The target is an immunoglobulin-like domain of mouse striated muscle-specific serine/threonine-protein kinase. Its site consists of several β-strands and adjoining loops, where nonpolar patches lie among polar and charged side chains.

Target sequence: PPLEEAPAVLDKQDIVYVVEGQPACVTVTFNHVEAQVVWRSCRGALLEARTGVYELSQPDDDQYCLRICRVSRRDLGPLTCSARNRHGTKACSVTLE

Starting design, a 91-residue minibinder: GPRYKRKVMEIEVHGKKLPVIAILNVSPKGRIYVNVNVEVEKGKWDQVEITFEDGKIKRILSWNPIFNDPELLKIVKKIAEEITEEYLKEN

Here is the predicted structure of the unmutated complex.
Amino acid sequence: PPLEEAPAVLDKQDIVYVVEGQPACVTVTFNHVEAQVVWRSCRGALLEARTGVYELSQPDDDQYCLRICRVSRRDLGPLTCSARNRHGTKACSVTLE
Amino acid sequence: GPRYKRKVMEIEVHGKKLPVIAILNVSPKGRIYVNVNVEVEKGKWDQVEITFEDGKIKRILSWNPIFNDPELLKIVKKIAEEITEEYLKEN
């Protein structure tokens, strides 16, 4: 059962090492709450789900994964993951290198 | 820092040789994420992510059903276990 709390980051990868032209997966772990989760590029652009480009998943109650299907140089740098519910918002960053 | 390890190799599945790059990343809390990237077809790479906790596989995540193939999956798991074991010994 989800907690009635603002989102909080329990764990995240700080740096994810990737290979240009290959897929990458970035995972953030939040406390067990209901939340809307969005991902933004290092330039602030919303990364919208699109098959074969950005694939979003929630492989566990508390884990959110962004798959970049084919890494380009424009994907490198700090990505932002934001979780929001009625109790608050929490954002964190993960750096692709 | 020392939260990263990379290995390049080639595997054989059903008589076909496939290039592989395994990338290990570790979170600040010590969770190990191994991304096994396989060139499943010429010019086409796909991935399985295998997460470890306490030295044991916790989760296997893939987006390509080719990784449901028992022979390929067995090899990928072994690769992830080996790179993790090597990382932990170096740690």

Every structure and outcome here is computed, and none rests on a binding measurement. Each round makes replacements in the binder and compares the result with the incumbent, the best design so far.

## Round 1

What follows from p.Ser27Gly in strand 2 and p.Leu61Phe in strand 5? The variant ranks far lower than the start. Ser27 originally hydrogen-bonds to target Asp11, and Leu61 rests on target Pro59 and Cys65. The new complex cannot be modelled reliably, so a lost hydroxyl and a crowding ring are only possible causes.

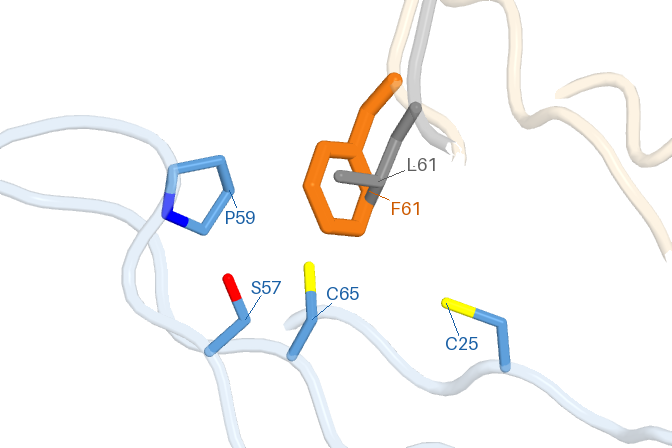
Replacement p.Leu61Phe, with the old side chain gray, the new one orange, and target Cys25, Ser57, Pro59 and Cys65 blue. Only one of the repeated predictions is pictured each time, with dashes for its possible hydrogen bonds; the discussion ignores those that don't recur across predictions.

## Round 2

How do p.Tyr33Leu in strand 3 and p.Trp45Asn in strand 4 fare? They come out far behind in the prediction. In the incumbent, Tyr33 lies against target Gln13 and Thr27, and Trp45 against target Gln22. Losing both rings may remove useful packing surface, though the variant's placement is uncertain.

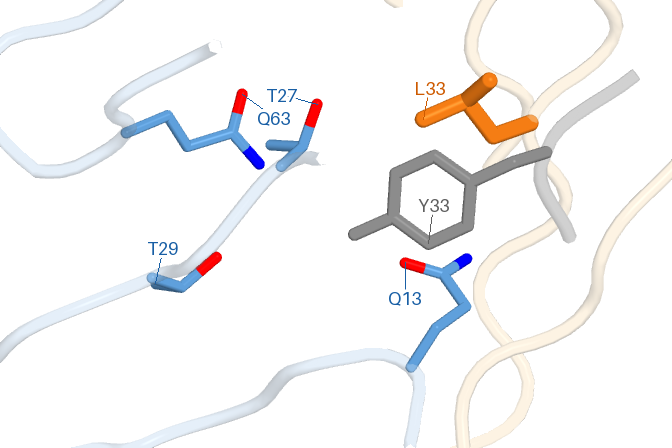
Replacement p.Tyr33Leu beside target Gln13, Thr27, Thr29 and Gln63.

## Round 3

What about p.Arg3Asn in a loop with p.Asn25Leu in strand 2? This is a much poorer predicted binder. Arg3 forms a salt bridge with target Asp14, and Asn25 hydrogen-bonds to the backbone of target Tyr17. Neither new side chain can reproduce its predecessor's bond, but no dependable model shows which matters.

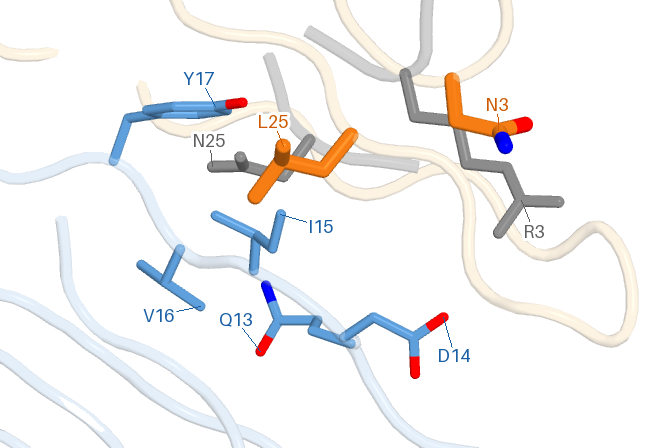
Replacements p.Asn25Leu and p.Arg3Asn with target Gln13 through Tyr17.

## Round 4

Where do p.Glu49Leu in strand 4 and p.Trp63Met in a loop leave the design? It ranks lower. Both original residues touch target Cys25, and Trp63 also covers target Cys65 and Arg67. The new contacts are uncertain, and this round cannot separate the two effects.

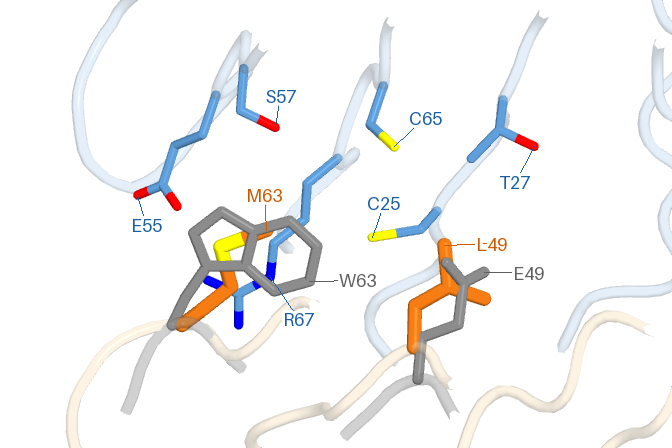
Replacements p.Trp63Met and p.Glu49Leu near target Cys25, Cys65 and Arg67.

## Round 5

What does p.Gln47Phe do in strand 4? The modelled interaction gets weaker. Gln47 touches target Pro23 and hydrogen-bonds to its backbone. Phenylalanine is bulkier and cannot make that bond, a tentative explanation because the variant has no clear placement.

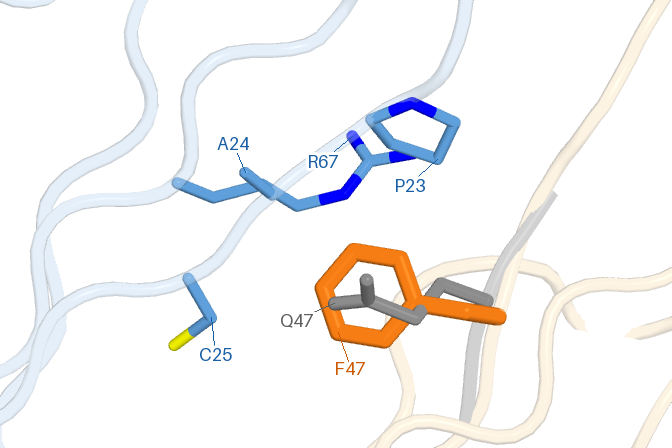
Replacement p.Gln47Phe with target Pro23, Ala24, Cys25 and Arg67.

## Round 6

How does p.Tyr33Gln compare in strand 3? It is inferior by the score. Packing against target Gln13 and Thr27 gives way to a hydrogen bond with the backbone of target Cys25, while binder Arg31 gains a salt bridge to target Asp11. These polar links apparently cannot make up for the ring, which leucine also lacks.

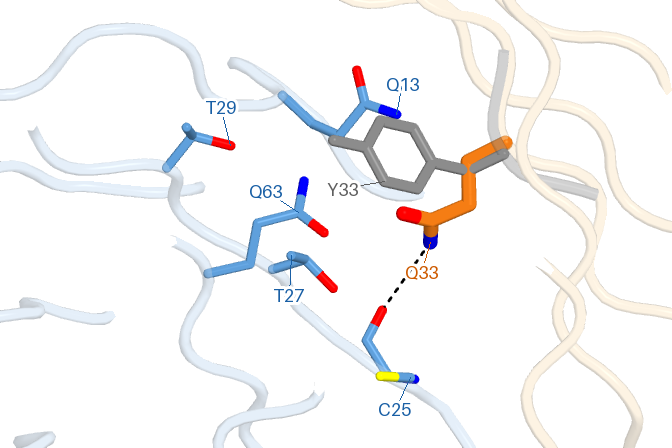
Replacement p.Tyr33Gln near target Gln13, Cys25 and Thr27.

## Round 7

What comes of p.Arg31Gln in strand 3 and p.Asp46Asn in strand 4? The ranking is about the same, and the incumbent stays. Position 31 only grazes the target either way. Asn46 gives up the salt bridge to target Arg67, which seems dispensable, although shifts in packing elsewhere may compensate.

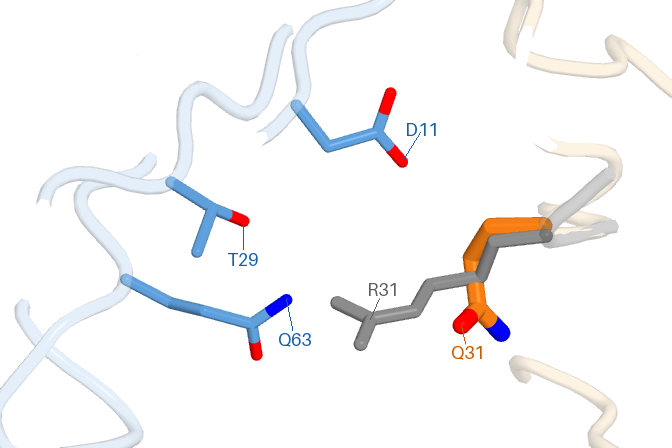
Replacement p.Arg31Gln with target Asp11, Thr29 and Gln63.

## Round 8

What does the loop replacement p.Trp63Met do alone? It comes out about level and is not kept. Methionine leaves target Cys25 and Cys65 but lies against target Glu55 and Arg67. This tolerance suggests that round 4 suffers from p.Glu49Leu or from the combination.

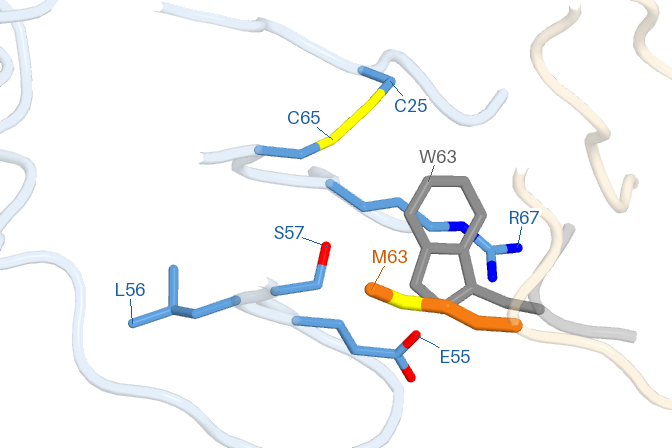
Replacement p.Trp63Met among target Cys25, Glu55, Cys65 and Arg67.

## Round 9

How does strand 2 take p.Ile23Tyr? The variant is a poorer predicted binder. Ile23 sits against target Tyr17, where a larger ring may not fit, but the new arrangement is too uncertain to confirm this.

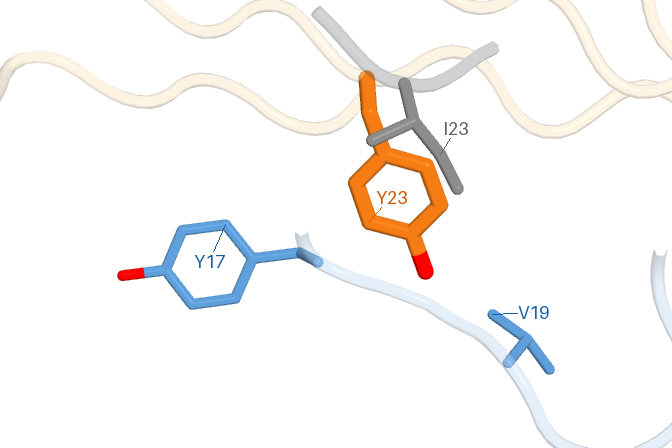
Replacement p.Ile23Tyr beside target Tyr17 and Val19.

## Round 10

What is the effect of p.Asn91Asp at the binder's C-terminus? The prediction hardly moves, so the start remains the incumbent. Neither residue makes lasting contact with the target. Binder Arg3 loses its salt bridge to target Asp14, hinting that this link matters little.

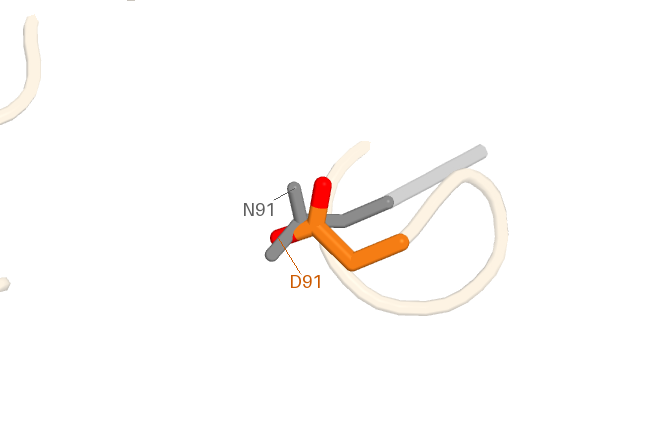
Replacement p.Asn91Asp, with no target residue close enough to draw.

## Round 11

What happens with p.Pro28Glu, in the loop after strand 2? The design comes out far ahead in the prediction and becomes the incumbent. Pro28 simply rests on target Asp14. Glu28 engages target Lys12 through packing, a salt bridge and a hydrogen bond between backbones, and binder Lys29 gains a backbone hydrogen bond to target Asp11.

Unlike proline, glutamate offers a backbone NH and a negative charge. These probably outweigh the like charge of target Asp14 nearby and the loss of two links, from binder Arg3 to target Asp14 and from binder Lys29 to target Leu10.

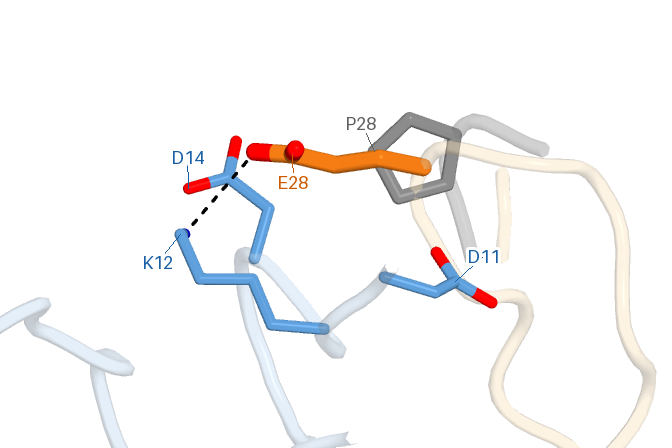
Replacement p.Pro28Glu with target Asp11, Lys12 and Asp14.

## Round 12

How do p.Arg6Ile in strand 1 and p.Asn64Asp in a loop compare? The pair ranks higher, and both are carried forward. Position 6 has no stable target contact before or after. Position 64, previously unengaged, now forms a salt bridge with target Arg67 as binder Asp46 loses its own. That pairing is a plausible cause, but neither replacement is tested alone.

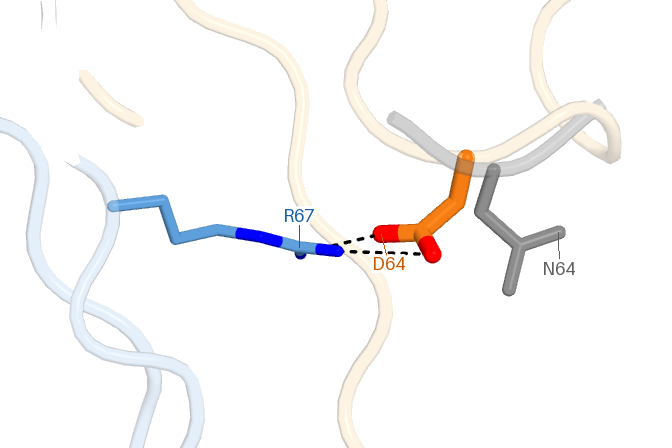
Replacement p.Asn64Asp beside target Arg67.

## Round 13

What do p.Glu49Leu in strand 4 and p.Leu61Ser in strand 5 bring? The modelled interaction gets much weaker. Leu49 only brushes target Cys25, where glutamate packs, and Ser61 loses leucine's contact with target Cys65. Poorer coverage of these cysteines may be responsible.

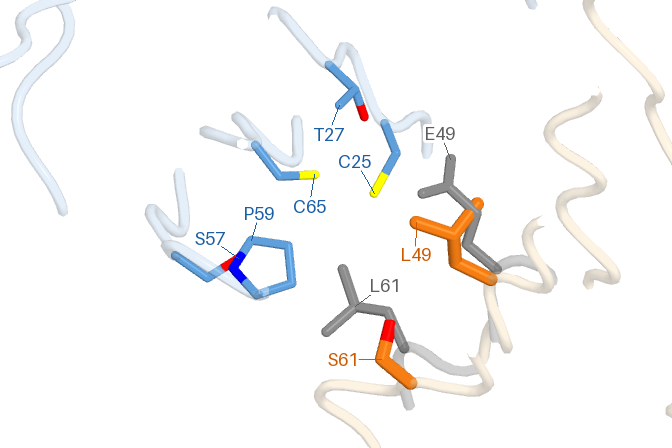
Replacements p.Glu49Leu and p.Leu61Ser near target Cys25, Thr27, Ser57 and Cys65.

## Round 14

Where does p.Gln47Ile in strand 4 rank? It falls below the incumbent. Gln47 packs against target Pro23, while isoleucine also reaches target Ala24, Cys25 and Arg67. Binder residues 23, 27 and 28, however, lose some existing contacts. Together with the phenylalanine result, this suggests that position 47 suits a polar side chain.

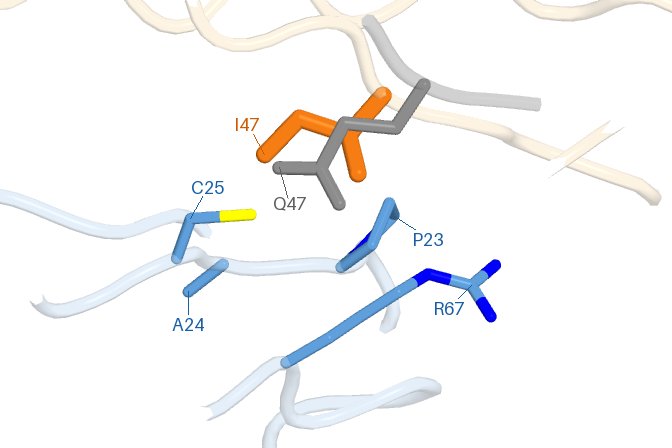
Replacement p.Gln47Ile with target Pro23, Ala24, Cys25 and Arg67.

## Round 15

What follows from p.Leu61Ala in strand 5? The design is far inferior by the score. Alanine loses the contact with target Cys65, and binder Glu49 comes off target Cys25. Leucine seems to supply the nonpolar bulk this patch needs, consistent with the paired serine and phenylalanine variants being too small and too large.

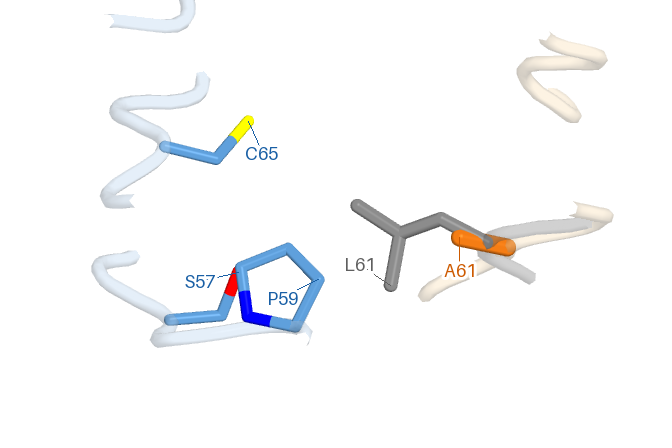
Replacement p.Leu61Ala beside target Ser57, Pro59 and Cys65.

## Round 16

How does p.Pro2Arg fare in the N-terminal loop? It roughly ties with the incumbent and is not adopted. Neither side chain settles against the target, so the added charge appears to have no partner.

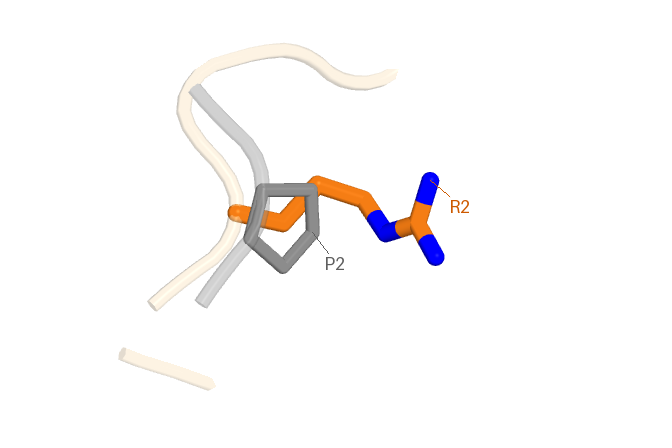
Replacement p.Pro2Arg, with no target residue near enough to show.

## Round 17

What about p.Tyr4His in strand 1 with the loop replacement p.Glu28Asp? The modelled interaction is essentially unchanged, and the incumbent stays. Histidine keeps a ring against target Tyr17. Aspartate retains the salt bridge and backbone hydrogen bond with target Lys12, so either acid seems to serve.

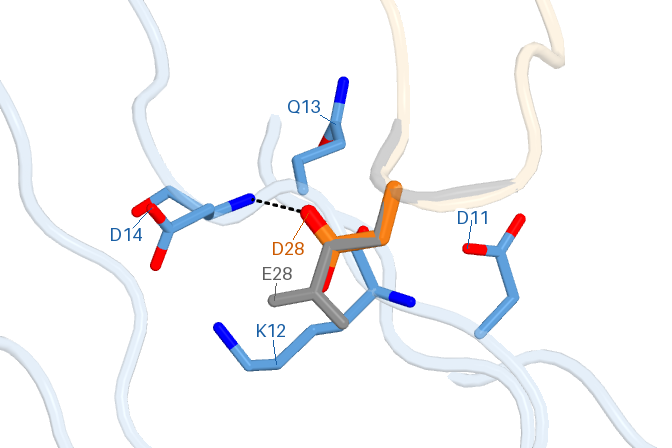
Replacement p.Glu28Asp with target Asp11, Lys12, Gln13 and Asp14.

## Round 18

What does p.Glu49Lys do in strand 4? It gives a much poorer predicted binder. Both side chains touch target Cys25, so that contact does not explain the drop. Binder Trp63 loses target Leu56 and Leu66, and a positive charge may be unwelcome on the face carrying target Arg67. A preference for an acid would also fit both Leu49 variants.

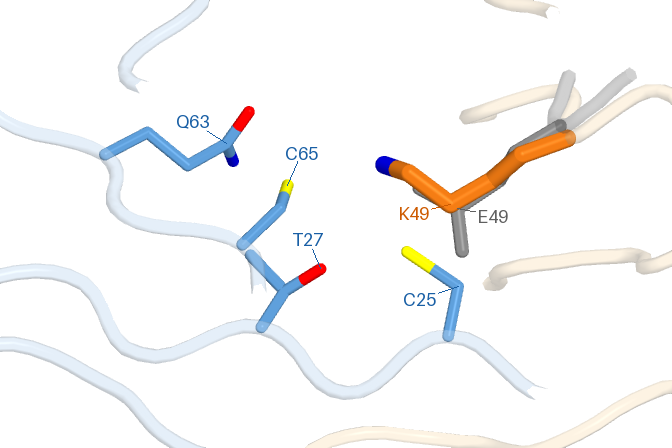
Replacement p.Glu49Lys among target Cys25, Thr27, Gln63 and Cys65.

## Round 19

How does p.Ile21Thr compare in strand 2? It is a better predicted binder and becomes the incumbent. Isoleucine scarcely reaches target Gln22, whereas threonine packs against it and forms a hydrogen bond. A small hydroxyl-bearing side chain probably suits this amide better than a hydrocarbon does.

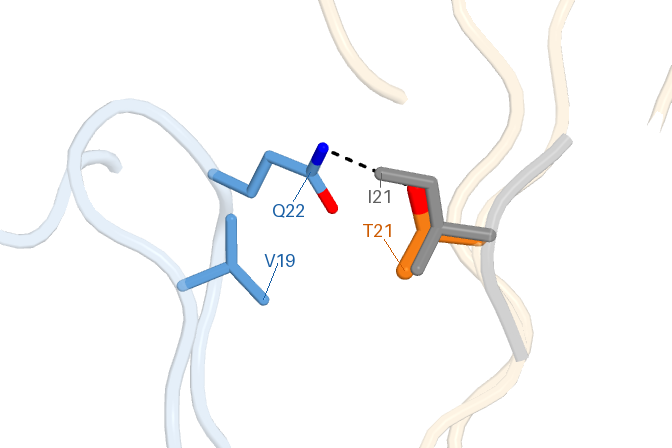
Replacement p.Ile21Thr beside target Val19 and Gln22.

## What the predictions favor

The best design overall ranks far higher than the start and carries p.Arg6Ile, p.Ile21Thr, p.Pro28Glu and p.Asn64Asp.

Its sequence: GPRYKIKVMEIEVHGKKLPVTAILNVSEKGRIYVNVNVEVEKGKWDQVEITFEDGKIKRILSWDPIFNDPELLKIVKKIAEEITEEYLKEN

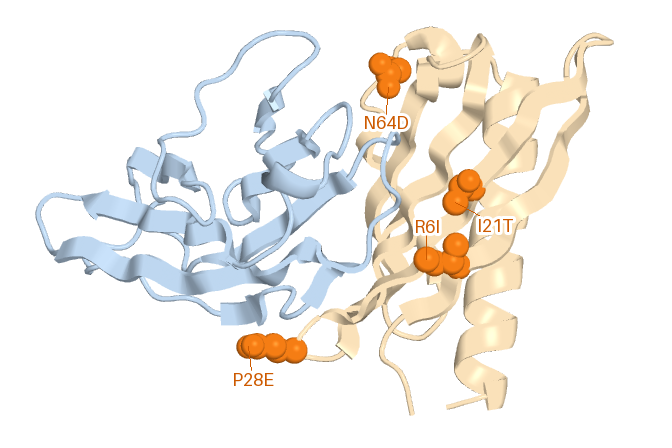
The whole final complex, with the target pale blue, the binder pale orange, and side chains that differ from the start as orange spheres.

The predictions favor an acidic residue with a free backbone NH at binder position 28, facing target Lys12. Over target Cys25 and Cys65 they favor binder Glu49 and Leu61, while position 63 accepts tryptophan or methionine. They also prefer an aromatic ring at binder position 33 against target Gln13 and Thr27, and polar Thr21 and Gln47 beside target Gln22 and Pro23. Support for binder Ile6, Asn25, Ser27, Trp45 and Asp64 comes only from paired replacements.

On the same predicted evidence, a binder should avoid proline at 28, a small side chain at 61, lysine at 49, tyrosine at 23, loss of the ring at 33 and hydrophobic residues at 47.